# A nanobody against a bacterial nucleotidyl transferase domain

## The starting complex

The starting design is a nanobody that lies along the N-terminal strand of a bacterial polymerase nucleotidyl transferase domain-containing protein. All structures and binding effects described here are computed, and only experiment could confirm them.

Target: MIVKLNIDKNKLDKFCKENNIKKLSFFGSILTDKFTDASDIDILVEFKKDHKPGFLGMAKMERELSEFLNIKIDLKTIEELSQHIRESIVQEAEVKYG

Starting nanobody: QVQLVESGGGLVRTGGSLRLSCAASGSSERIRRFKWYRQAPGLQREWIATIISANFSMYASSVEGRFTGSRENEETVYLYLNNLEPEDTAVYYCEVITARTGRSYWGQGTQVTVSS

This is the structural model for those sequences.
């Protein structure tokens, strides 16, 4: 089963521009038949060169994105992904910005 | 007790469009999600859409691009059915999930019939 995501493009584009995001993608269970009402939504972000936020900045973006989408978000960078699954996740991720 | 009123079903020709609605009332708490399902004769009930917020929704691939949900307000959602085909003929059901308690409530369904 394939789940198709629809997100307000104008608001997402604004969020990404304001936060110096180069690319934003969905990955994990949201793209599979294993997604449930209790699941968090995994989002992968890449930042513009030299614009990486610190830990608190990431936490702030995660909260804002969770409020915008009205669901719990788990925001990750490529570096936070396990080395064993990193290539697979990036290849399979559904890009929504960038 | 949450009560659901589904409406908008009917008979339409192939290629036609319908707007289904699901209105929840009587809830003492916010509605967390609205979900749409359909059940064709002799088949299992099939999930087709989840309306999370005005900004975010999810669709089964079988209806992607043709069906669009919108959340009118905290208690009402619409499902726009476009470019309908005979295989879309089914009873369409709305389910709501309450925010604090996580309880599930169902409507009685609305019939959609697509003629060739």
């Amino acid at each position: 089963m394939i789940v198709k995501l629809n997100i307000d493009k104008n608001k997402l584009d604004k969020f990404c521009k304001e936060n110096n995001i180069k690319k934003l993608s969905f990955f994990g269970s949201i793209l599979t038949d294993k997604f449930t009402d209790a699941s968090d939504i995994d989002i992968l972000v890449e930042f513009k060169k030299d614009h990486k936020p610190g830990f608190l900045g990431m936490a702030k973006m995660e909260r804002e994105l969770s409020e915008f989408l009205n669901i719990k978000i788990d925001l990750k960078t490529i570096e936070e992904l396990s080395q064993h699954i990193r290539e697979s996740i990036v290849q399979e991720a559904e890009v929504k910005y960038g | 007790q949450v009560q659901l009123v589904e409406s908008g079903g009917g008979l339409v020709r192939t290629g036609g469009s319908l707007r289904l609605s699901c209105a929840a009332s009587g809830s003492s708490e916010r509605i967390r999600r609205f979900k749409w399902y359909r059940q064709a004769p002799g088949l299992q009930r099939e999930w087709i859409a989840t309306i999370i917020s005005a900004n975010f929704s999810m669709y089964a691939s079988s209806v992607e691009g043709r069906f669009t949900g919108s959340r009118e307000n905290e208690e009402t959602v619409y499902l726009y059915l476009n470019n309908l085909e005979p295989e879309d003929t089914a009873v369409y059901y709305c389910e709501v999930i309450t925010a604090r308690t996580g309880r599930s409530y169902w409507g009685q369904g609305t019939q959609v019939t697509v003629s060739s």

Residues are numbered sequentially along each chain, without an antibody numbering scheme.

The nanobody's CDR2 and adjoining framework pair with the target's backbone: Asn55, Ser57, Tyr59 and Ser61 hydrogen-bond to the target's Asp8, Asn6, Lys4 and Ile2, respectively. Between these links, the binder's Phe56 and Met58 rest on hydrophobic side chains. Nearby, its Ile52 meets the target's loop at Asn70 and Ile71, while Arg33 and Lys35 of CDR1 form salt bridges with the target's Asp37.

Each variant is made from the best design so far, the incumbent, and compared with it.

## The Asp37 loop and the paired strand

Carrying Arg33Leu + Lys35Met + Ser57Gln, the binder forms a predicted interaction weaker than the incumbent's. No reliable pose emerges, so only the old contacts can guide interpretation. Leucine and methionine cannot replace the salt bridges to the target's Asp37, whereas glutamine could in principle keep the backbone bond to its Asn6. Lost charge pairing is a plausible cause.

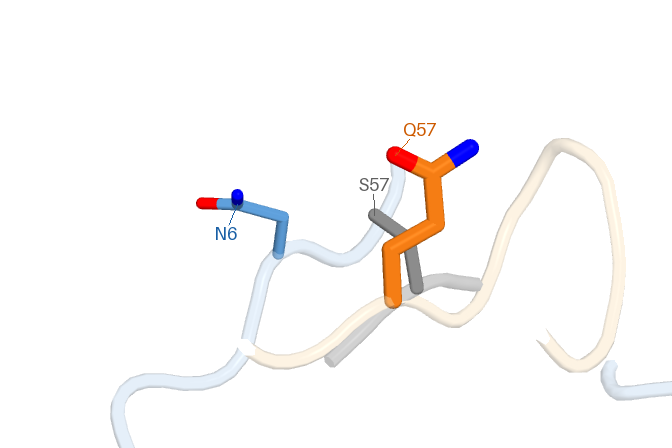
Ser57Gln is shown beside the target's Asn6, with the old side chain gray, the new one orange and target residues blue. Only one of the repeated predictions is pictured each time, with dashes for its possible hydrogen bonds; only those that persist from model to model count as bonds in the text.

With Lys35Asp + Ile52Pro + Met58Trp, the binder is expected to attach less firmly, and its placement is uncertain. Aspartate puts a negative charge where lysine paired with the target's Asp37. Proline constrains a backbone that bonded to the target's Asn70, and tryptophan is bulky for methionine's place against the target's Val3, Leu5, Ile30 and Phe35. Any of these could be responsible.

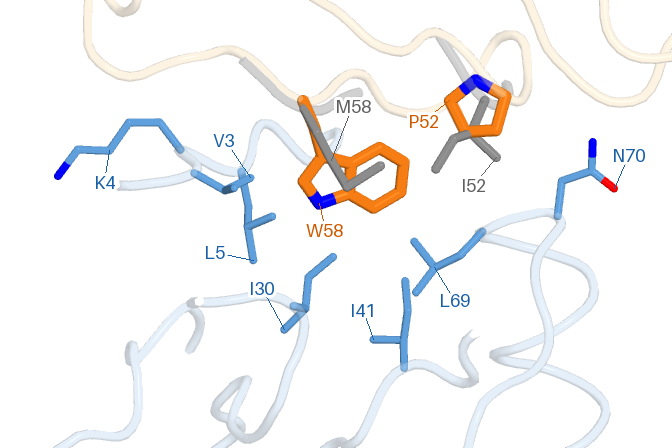
Met58Trp and Ile52Pro are laid onto the earlier pose, near target residues including Val3, Leu5, Ile30 and Asn70.

## The hydrophobic pocket and its rim

For the Phe56Tyr variant, the computed strength of binding shrinks. The original phenylalanine sits among the target's Leu5, Ile7, Phe26, Ile41, Leu69 and Ile71. Tyrosine adds only a hydroxyl, yet the model no longer settles on a pose. The likely inference is that this nonpolar pocket lacks the room or the hydrogen-bond partner that a hydroxyl needs.

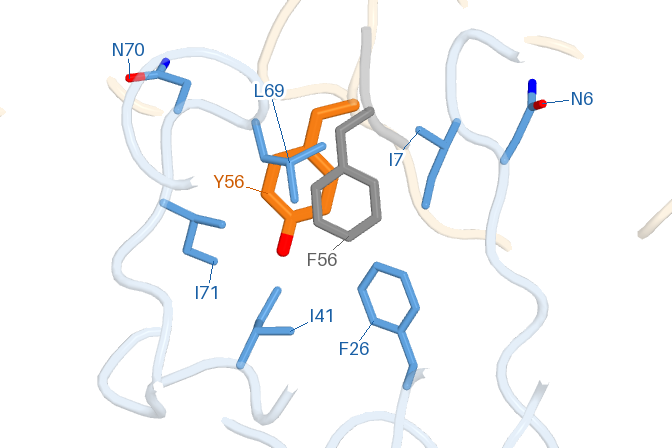
Phe56Tyr is laid onto the earlier pose among the target's Ile7, Phe26, Ile41, Leu69 and Ile71.

Lys35Asn + Asn55Met + Phe56Trp gives a weaker modelled interaction than the incumbent's, with no dependable geometry. The binder's Asn55 had hydrogen-bonded to the target's Lys11 and the backbone of its Phe68, a polar role for which methionine is poorly equipped. The variant also gives up a salt bridge to the target's Asp37 and enlarges the ring in the pocket, so the cause cannot be singled out.

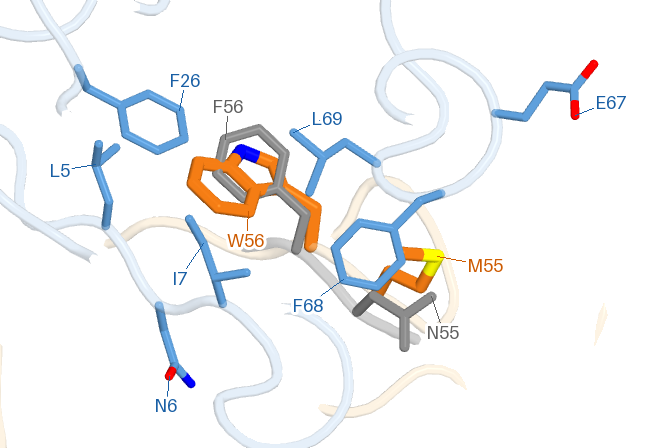
Phe56Trp and Asn55Met are overlaid on the earlier pose near the target's Leu5, Ile7, Phe26, Phe68 and Leu69.

Carrying Asn55Asp + Ser57Gly + Ile97Pro, the binder is predicted to hold less firmly, and the complex is poorly defined. Aspartate might suit the target's Lys11, but its side chain cannot donate a hydrogen bond and would lie near the target's Asp8. Glycine may loosen the segment paired with the target's Asn6. Proline could reshape CDR3, where isoleucine only grazed the target's Asp37.

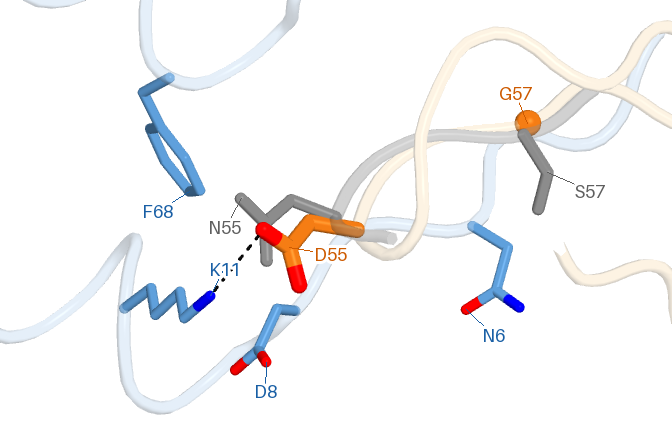
Asn55Asp and Ser57Gly appear with the target's Asn6, Asp8, Lys11 and Phe68.

For Arg30Gln + Arg33Gln + Ile52Asn, predicted binding weakens and no trustworthy pose remains. The binder's Arg30 only brushed the target's Asn70, but its Arg33 engaged both the charge and the backbone of the target's Asp37. Glutamine cannot supply that charge, and asparagine at position 52 offers a polar group where isoleucine lay against the target's Ile71. Both changes may contribute.

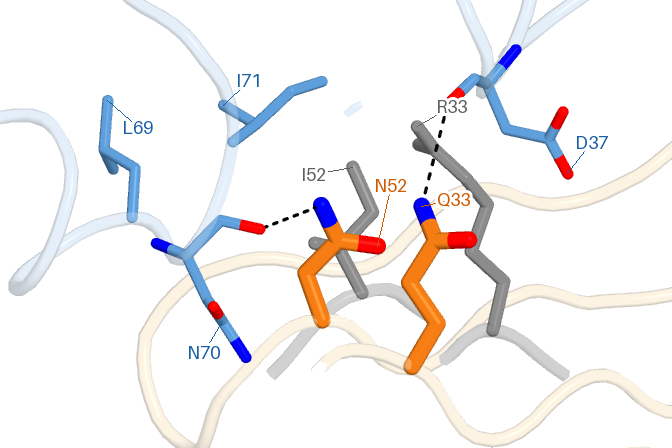
Ile52Asn and Arg33Gln are drawn with the target's Asp37, Leu69, Asn70 and Ile71.

With Arg33His + Asn55Lys + Phe56Trp, the computed interaction is weaker than the incumbent's, and the binder's position is unresolved. Histidine is shorter than arginine and mostly neutral, making it a poor partner for the target's Asp37. Lysine brings positive charge toward the target's Lys11. Tryptophan may crowd the pocket, although it is again tested only alongside other mutations.

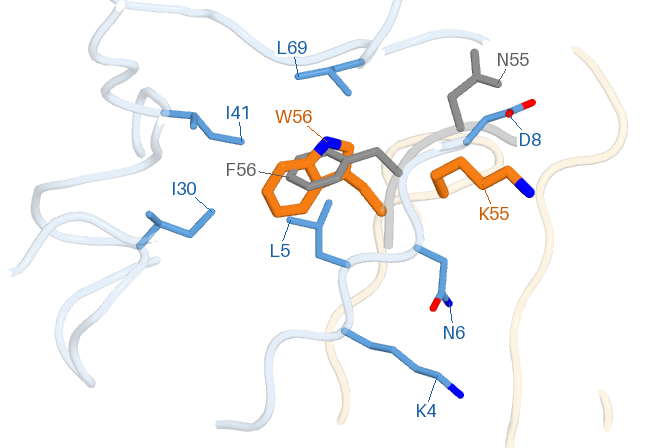
Phe56Trp and Asn55Lys are shown near the target's Leu5, Asp8, Ile30, Ile41 and Leu69.

The Ile52Leu + Phe56Met + Tyr59Pro variant is expected to attach less firmly, again without a credible pose. Leucine and methionine preserve hydrophobic character but alter the shapes presented to the target's Ile71 and the pocket. Proline lacks an amide hydrogen and fits poorly within paired strands, so it may disrupt the link between the binder's position 59 and the target's Lys4.

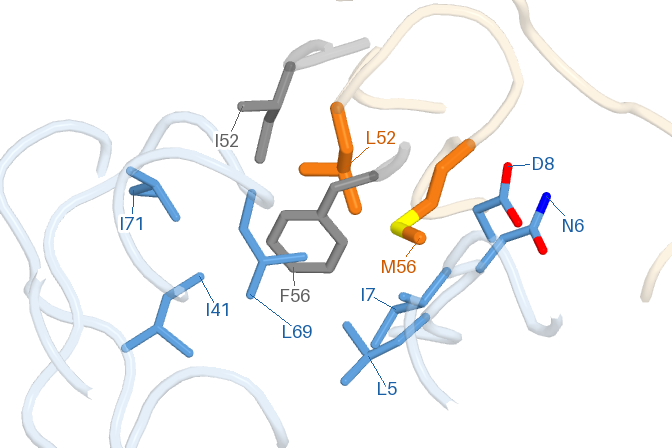
Phe56Met and Ile52Leu are placed on the earlier pose beside the target's Leu5, Ile7, Ile41, Leu69 and Ile71.

## CDR2 beside Phe35, Ile71 and Lys11 of the target

For Ile52Phe + Ala54Glu + Gly102Leu, the predicted strength of binding grows greatly, and this variant becomes the incumbent. The binder's Phe52 keeps the backbone bond to the target's Asn70 and lies against Ile71, while also reaching the target's Phe35. Glu54 forms a salt bridge with the target's Lys11, where alanine made no lasting contact. Position 102 has no steady partner before or after.

The binder's Ser53 also gains a hydrogen bond to the backbone of the target's Phe68, and Phe56 loses touch with the target's Ile71. The new ring plausibly extends the hydrophobic contact, but this variant alone cannot apportion credit.

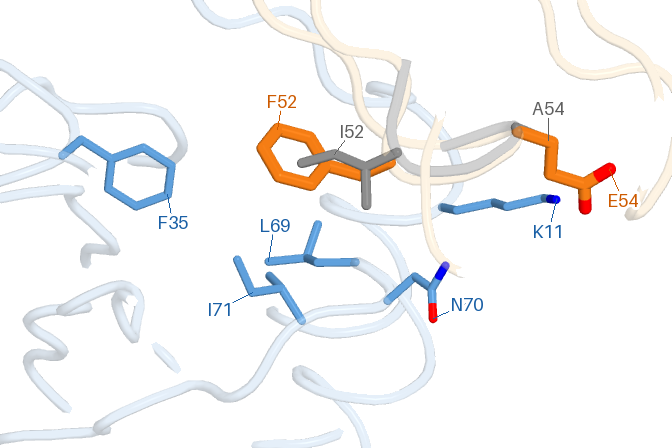
Ile52Phe and Ala54Glu are shown with the target's Lys11, Phe35, Leu69, Asn70 and Ile71.

Carrying Phe52Ile + Glu54Ala + Arg100Asp, the binder forms a far weaker predicted interaction than the incumbent. Position 52 loses the target's Phe35 and Ile71, the salt bridge to its Lys11 disappears, and the binder's Ser53 gives up its hydrogen bond. Renewed packing of Phe56 on the target's Ile71 and Tyr59 on its Asn6 apparently does not compensate. Leu102 is still present, which points toward CDR2 as the source of the earlier gain, though Asp100 could have a cost of its own despite making no steady contact.

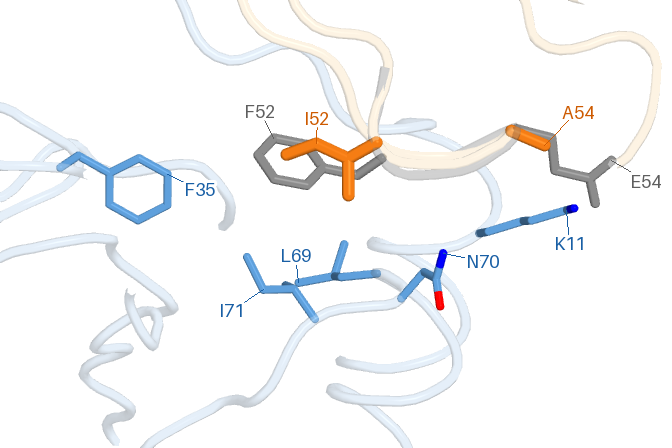
Phe52Ile and Glu54Ala are drawn beside the target's Lys11, Phe35, Asn70 and Ile71.

With Asn55Arg + Phe56Arg + Ser57Ala, the binder is expected to attach far less firmly, and the model cannot place it reliably. Arginine at position 56 would bury a charge in the hydrophobic pocket. At position 55, it replaces a compact hydrogen-bonding group with a long cation near the target's Lys11. Both seem harsher than alanine at position 57, which could retain the backbone link.

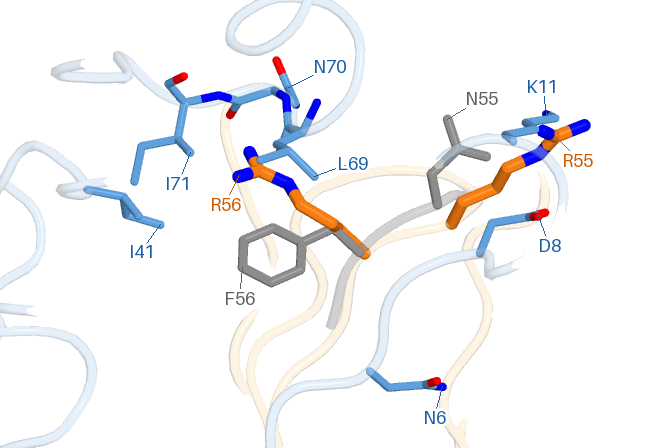
Phe56Arg and Asn55Arg are laid onto the earlier pose near the target's Asp8, Lys11, Ile41, Leu69 and Ile71.

For the Phe52Trp variant, computed binding strength falls steeply, leaving no well-defined complex. Tryptophan is aromatic too, but its wider ring system may not fit where phenylalanine meets the target's Phe35 and Ile71. The site appears to select for shape as well as hydrophobicity.

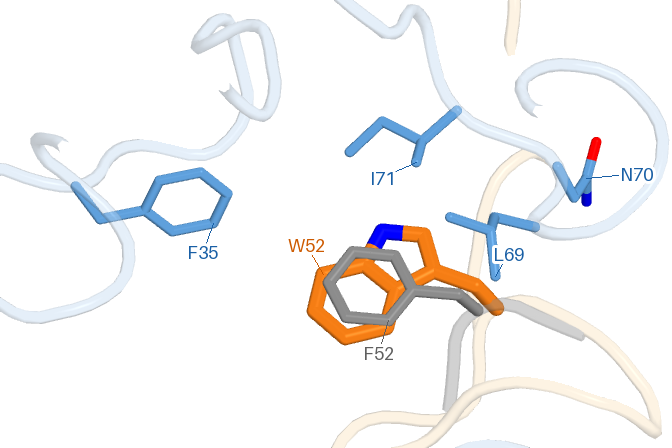
Phe52Trp is shown with the target's Phe35, Leu69, Asn70 and Ile71.

## CDR3 and the polar contacts of CDR2

Carrying Ala99Gly, the binder forms a stronger predicted interaction and becomes the incumbent. Neither residue at this CDR3 position has a steady contact with the target, although the binder's Arg30 gains a hydrogen bond to the target's Asn70. Glycine may let the loops settle differently, but the local contacts do not explain the gain.

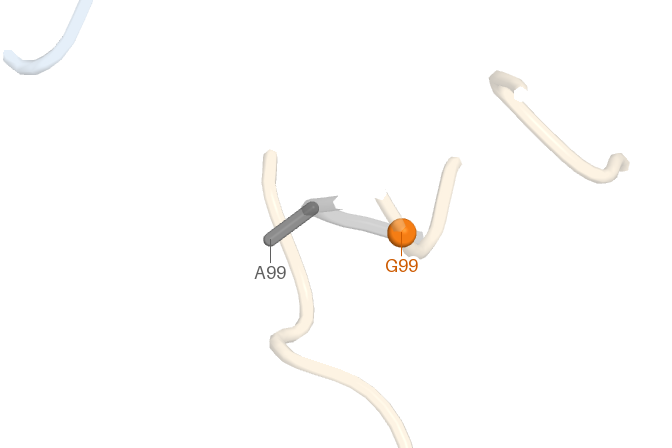
Ala99Gly is shown with no target residue close enough to draw.

With Ser57Thr, the binder is expected to attach about as firmly, and the incumbent stays. Threonine keeps the backbone hydrogen bond to the target's Asn6. Because the link runs through the main chain, a small, strand-compatible replacement can plausibly serve equally well.

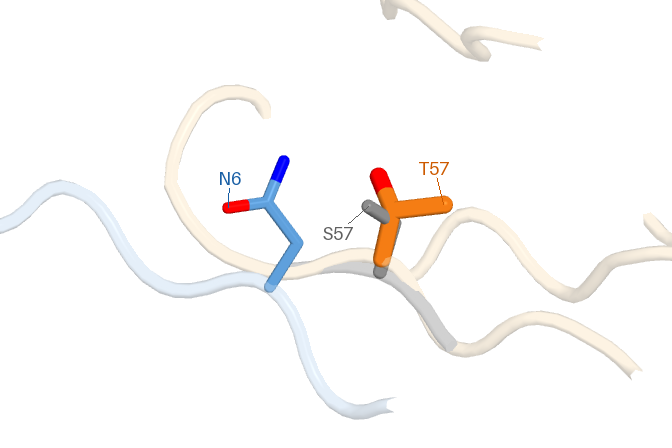
Ser57Thr appears beside the target's Asn6.

For Glu54Ala, the modelled strength of binding persists, and the incumbent keeps its glutamate. The salt bridge to the target's Lys11 vanishes at little apparent cost, perhaps because water competes for both charges. By inference, Phe52 is the likelier source of the large earlier gain, although its comparison with isoleucine is never isolated.

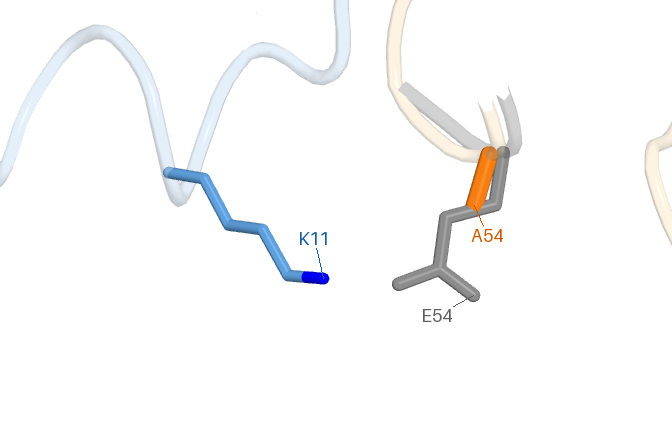
Glu54Ala appears beside the target's Lys11.

Arg32Phe + Ser53Val + Phe56Tyr yields a far weaker predicted interaction than the incumbent's, with no convincing pose. The binder's Arg32 made a backbone hydrogen bond with the target's Asn70, which phenylalanine might disturb. Valine lacks the hydroxyl with which serine can bond to the backbone of the target's Phe68. Tyrosine repeats a mutation that was unfavorable alone, though it need not account for the whole loss.

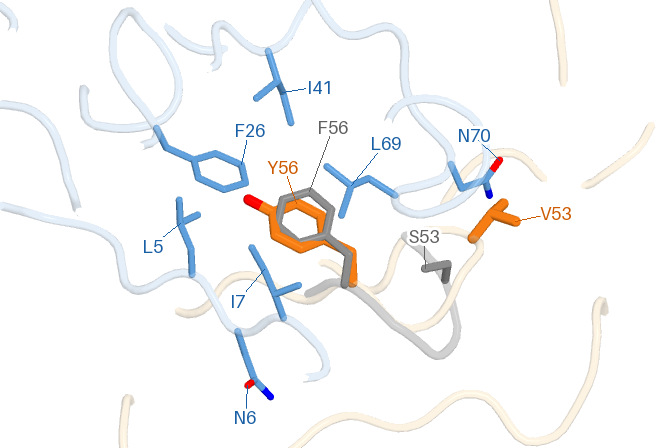
Phe56Tyr and Ser53Val are overlaid on the earlier pose near the target's Leu5, Ile7, Phe26, Ile41, Leu69 and Asn70.

Carrying Thr101Arg, the binder is predicted to attach with roughly equal firmness, so the mutation is not kept. Neither side chain steadily touches the target, and the added charge presumably finds no partner.

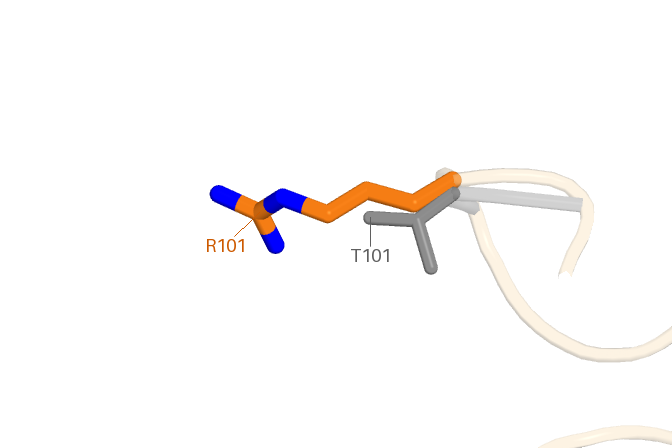
Thr101Arg is shown with no target residue near enough to include.

## The complex as a whole

The best design carries Ile52Phe + Ala54Glu + Ala99Gly + Gly102Leu. It is predicted to bind far more strongly than the starting nanobody, and its interface is modelled with confidence. In this complex, the binder's Ile97 and Leu102 rest against the target's Asp37, with Leu102 also reaching Ala38. The binder's Glu95 lies near the same aspartate, a possible source of repulsion.

Final nanobody: QVQLVESGGGLVRTGGSLRLSCAASGSSERIRRFKWYRQAPGLQREWIATIFSENFSMYASSVEGRFTGSRENEETVYLYLNNLEPEDTAVYYCEVITGRTLRSYWGQGTQVTVSS

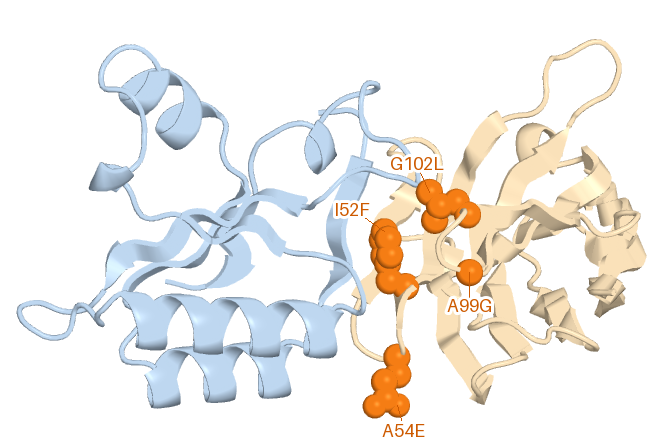
The final complex shows the target in pale blue and the binder in pale orange, with side chains that differ from the start as orange spheres.

## What the target asks of a binder

The predictions favor a binder that pairs its backbone with the target's N-terminal segment, from Ile2 to Asp8, and fills the adjacent hydrophobic surface closely. Phenylalanine is preferred at binder position 56, in the pocket, and at position 52, against the target's Phe35 and Ile71. Even tyrosine at 56 or tryptophan at 52 weakens predicted binding.

Around these rings, the favored designs retain Met58 for nonpolar packing, Asn55 and Ser53 for hydrogen bonds, and positive side chains at 33 and 35 for the target's Asp37. Where these positions are tested, other mutations accompany them, so their individual importance is less certain. Glycine is favored over alanine at 99, apparently indirectly. Position 57 accepts serine or threonine, 54 glutamate or alanine, and 101 threonine or arginine.

On balance, the predictions argue against polar groups in the pocket, oversized rings, proline in the contacting stretch of CDR2, and loss of positive charge opposite the target's Asp37.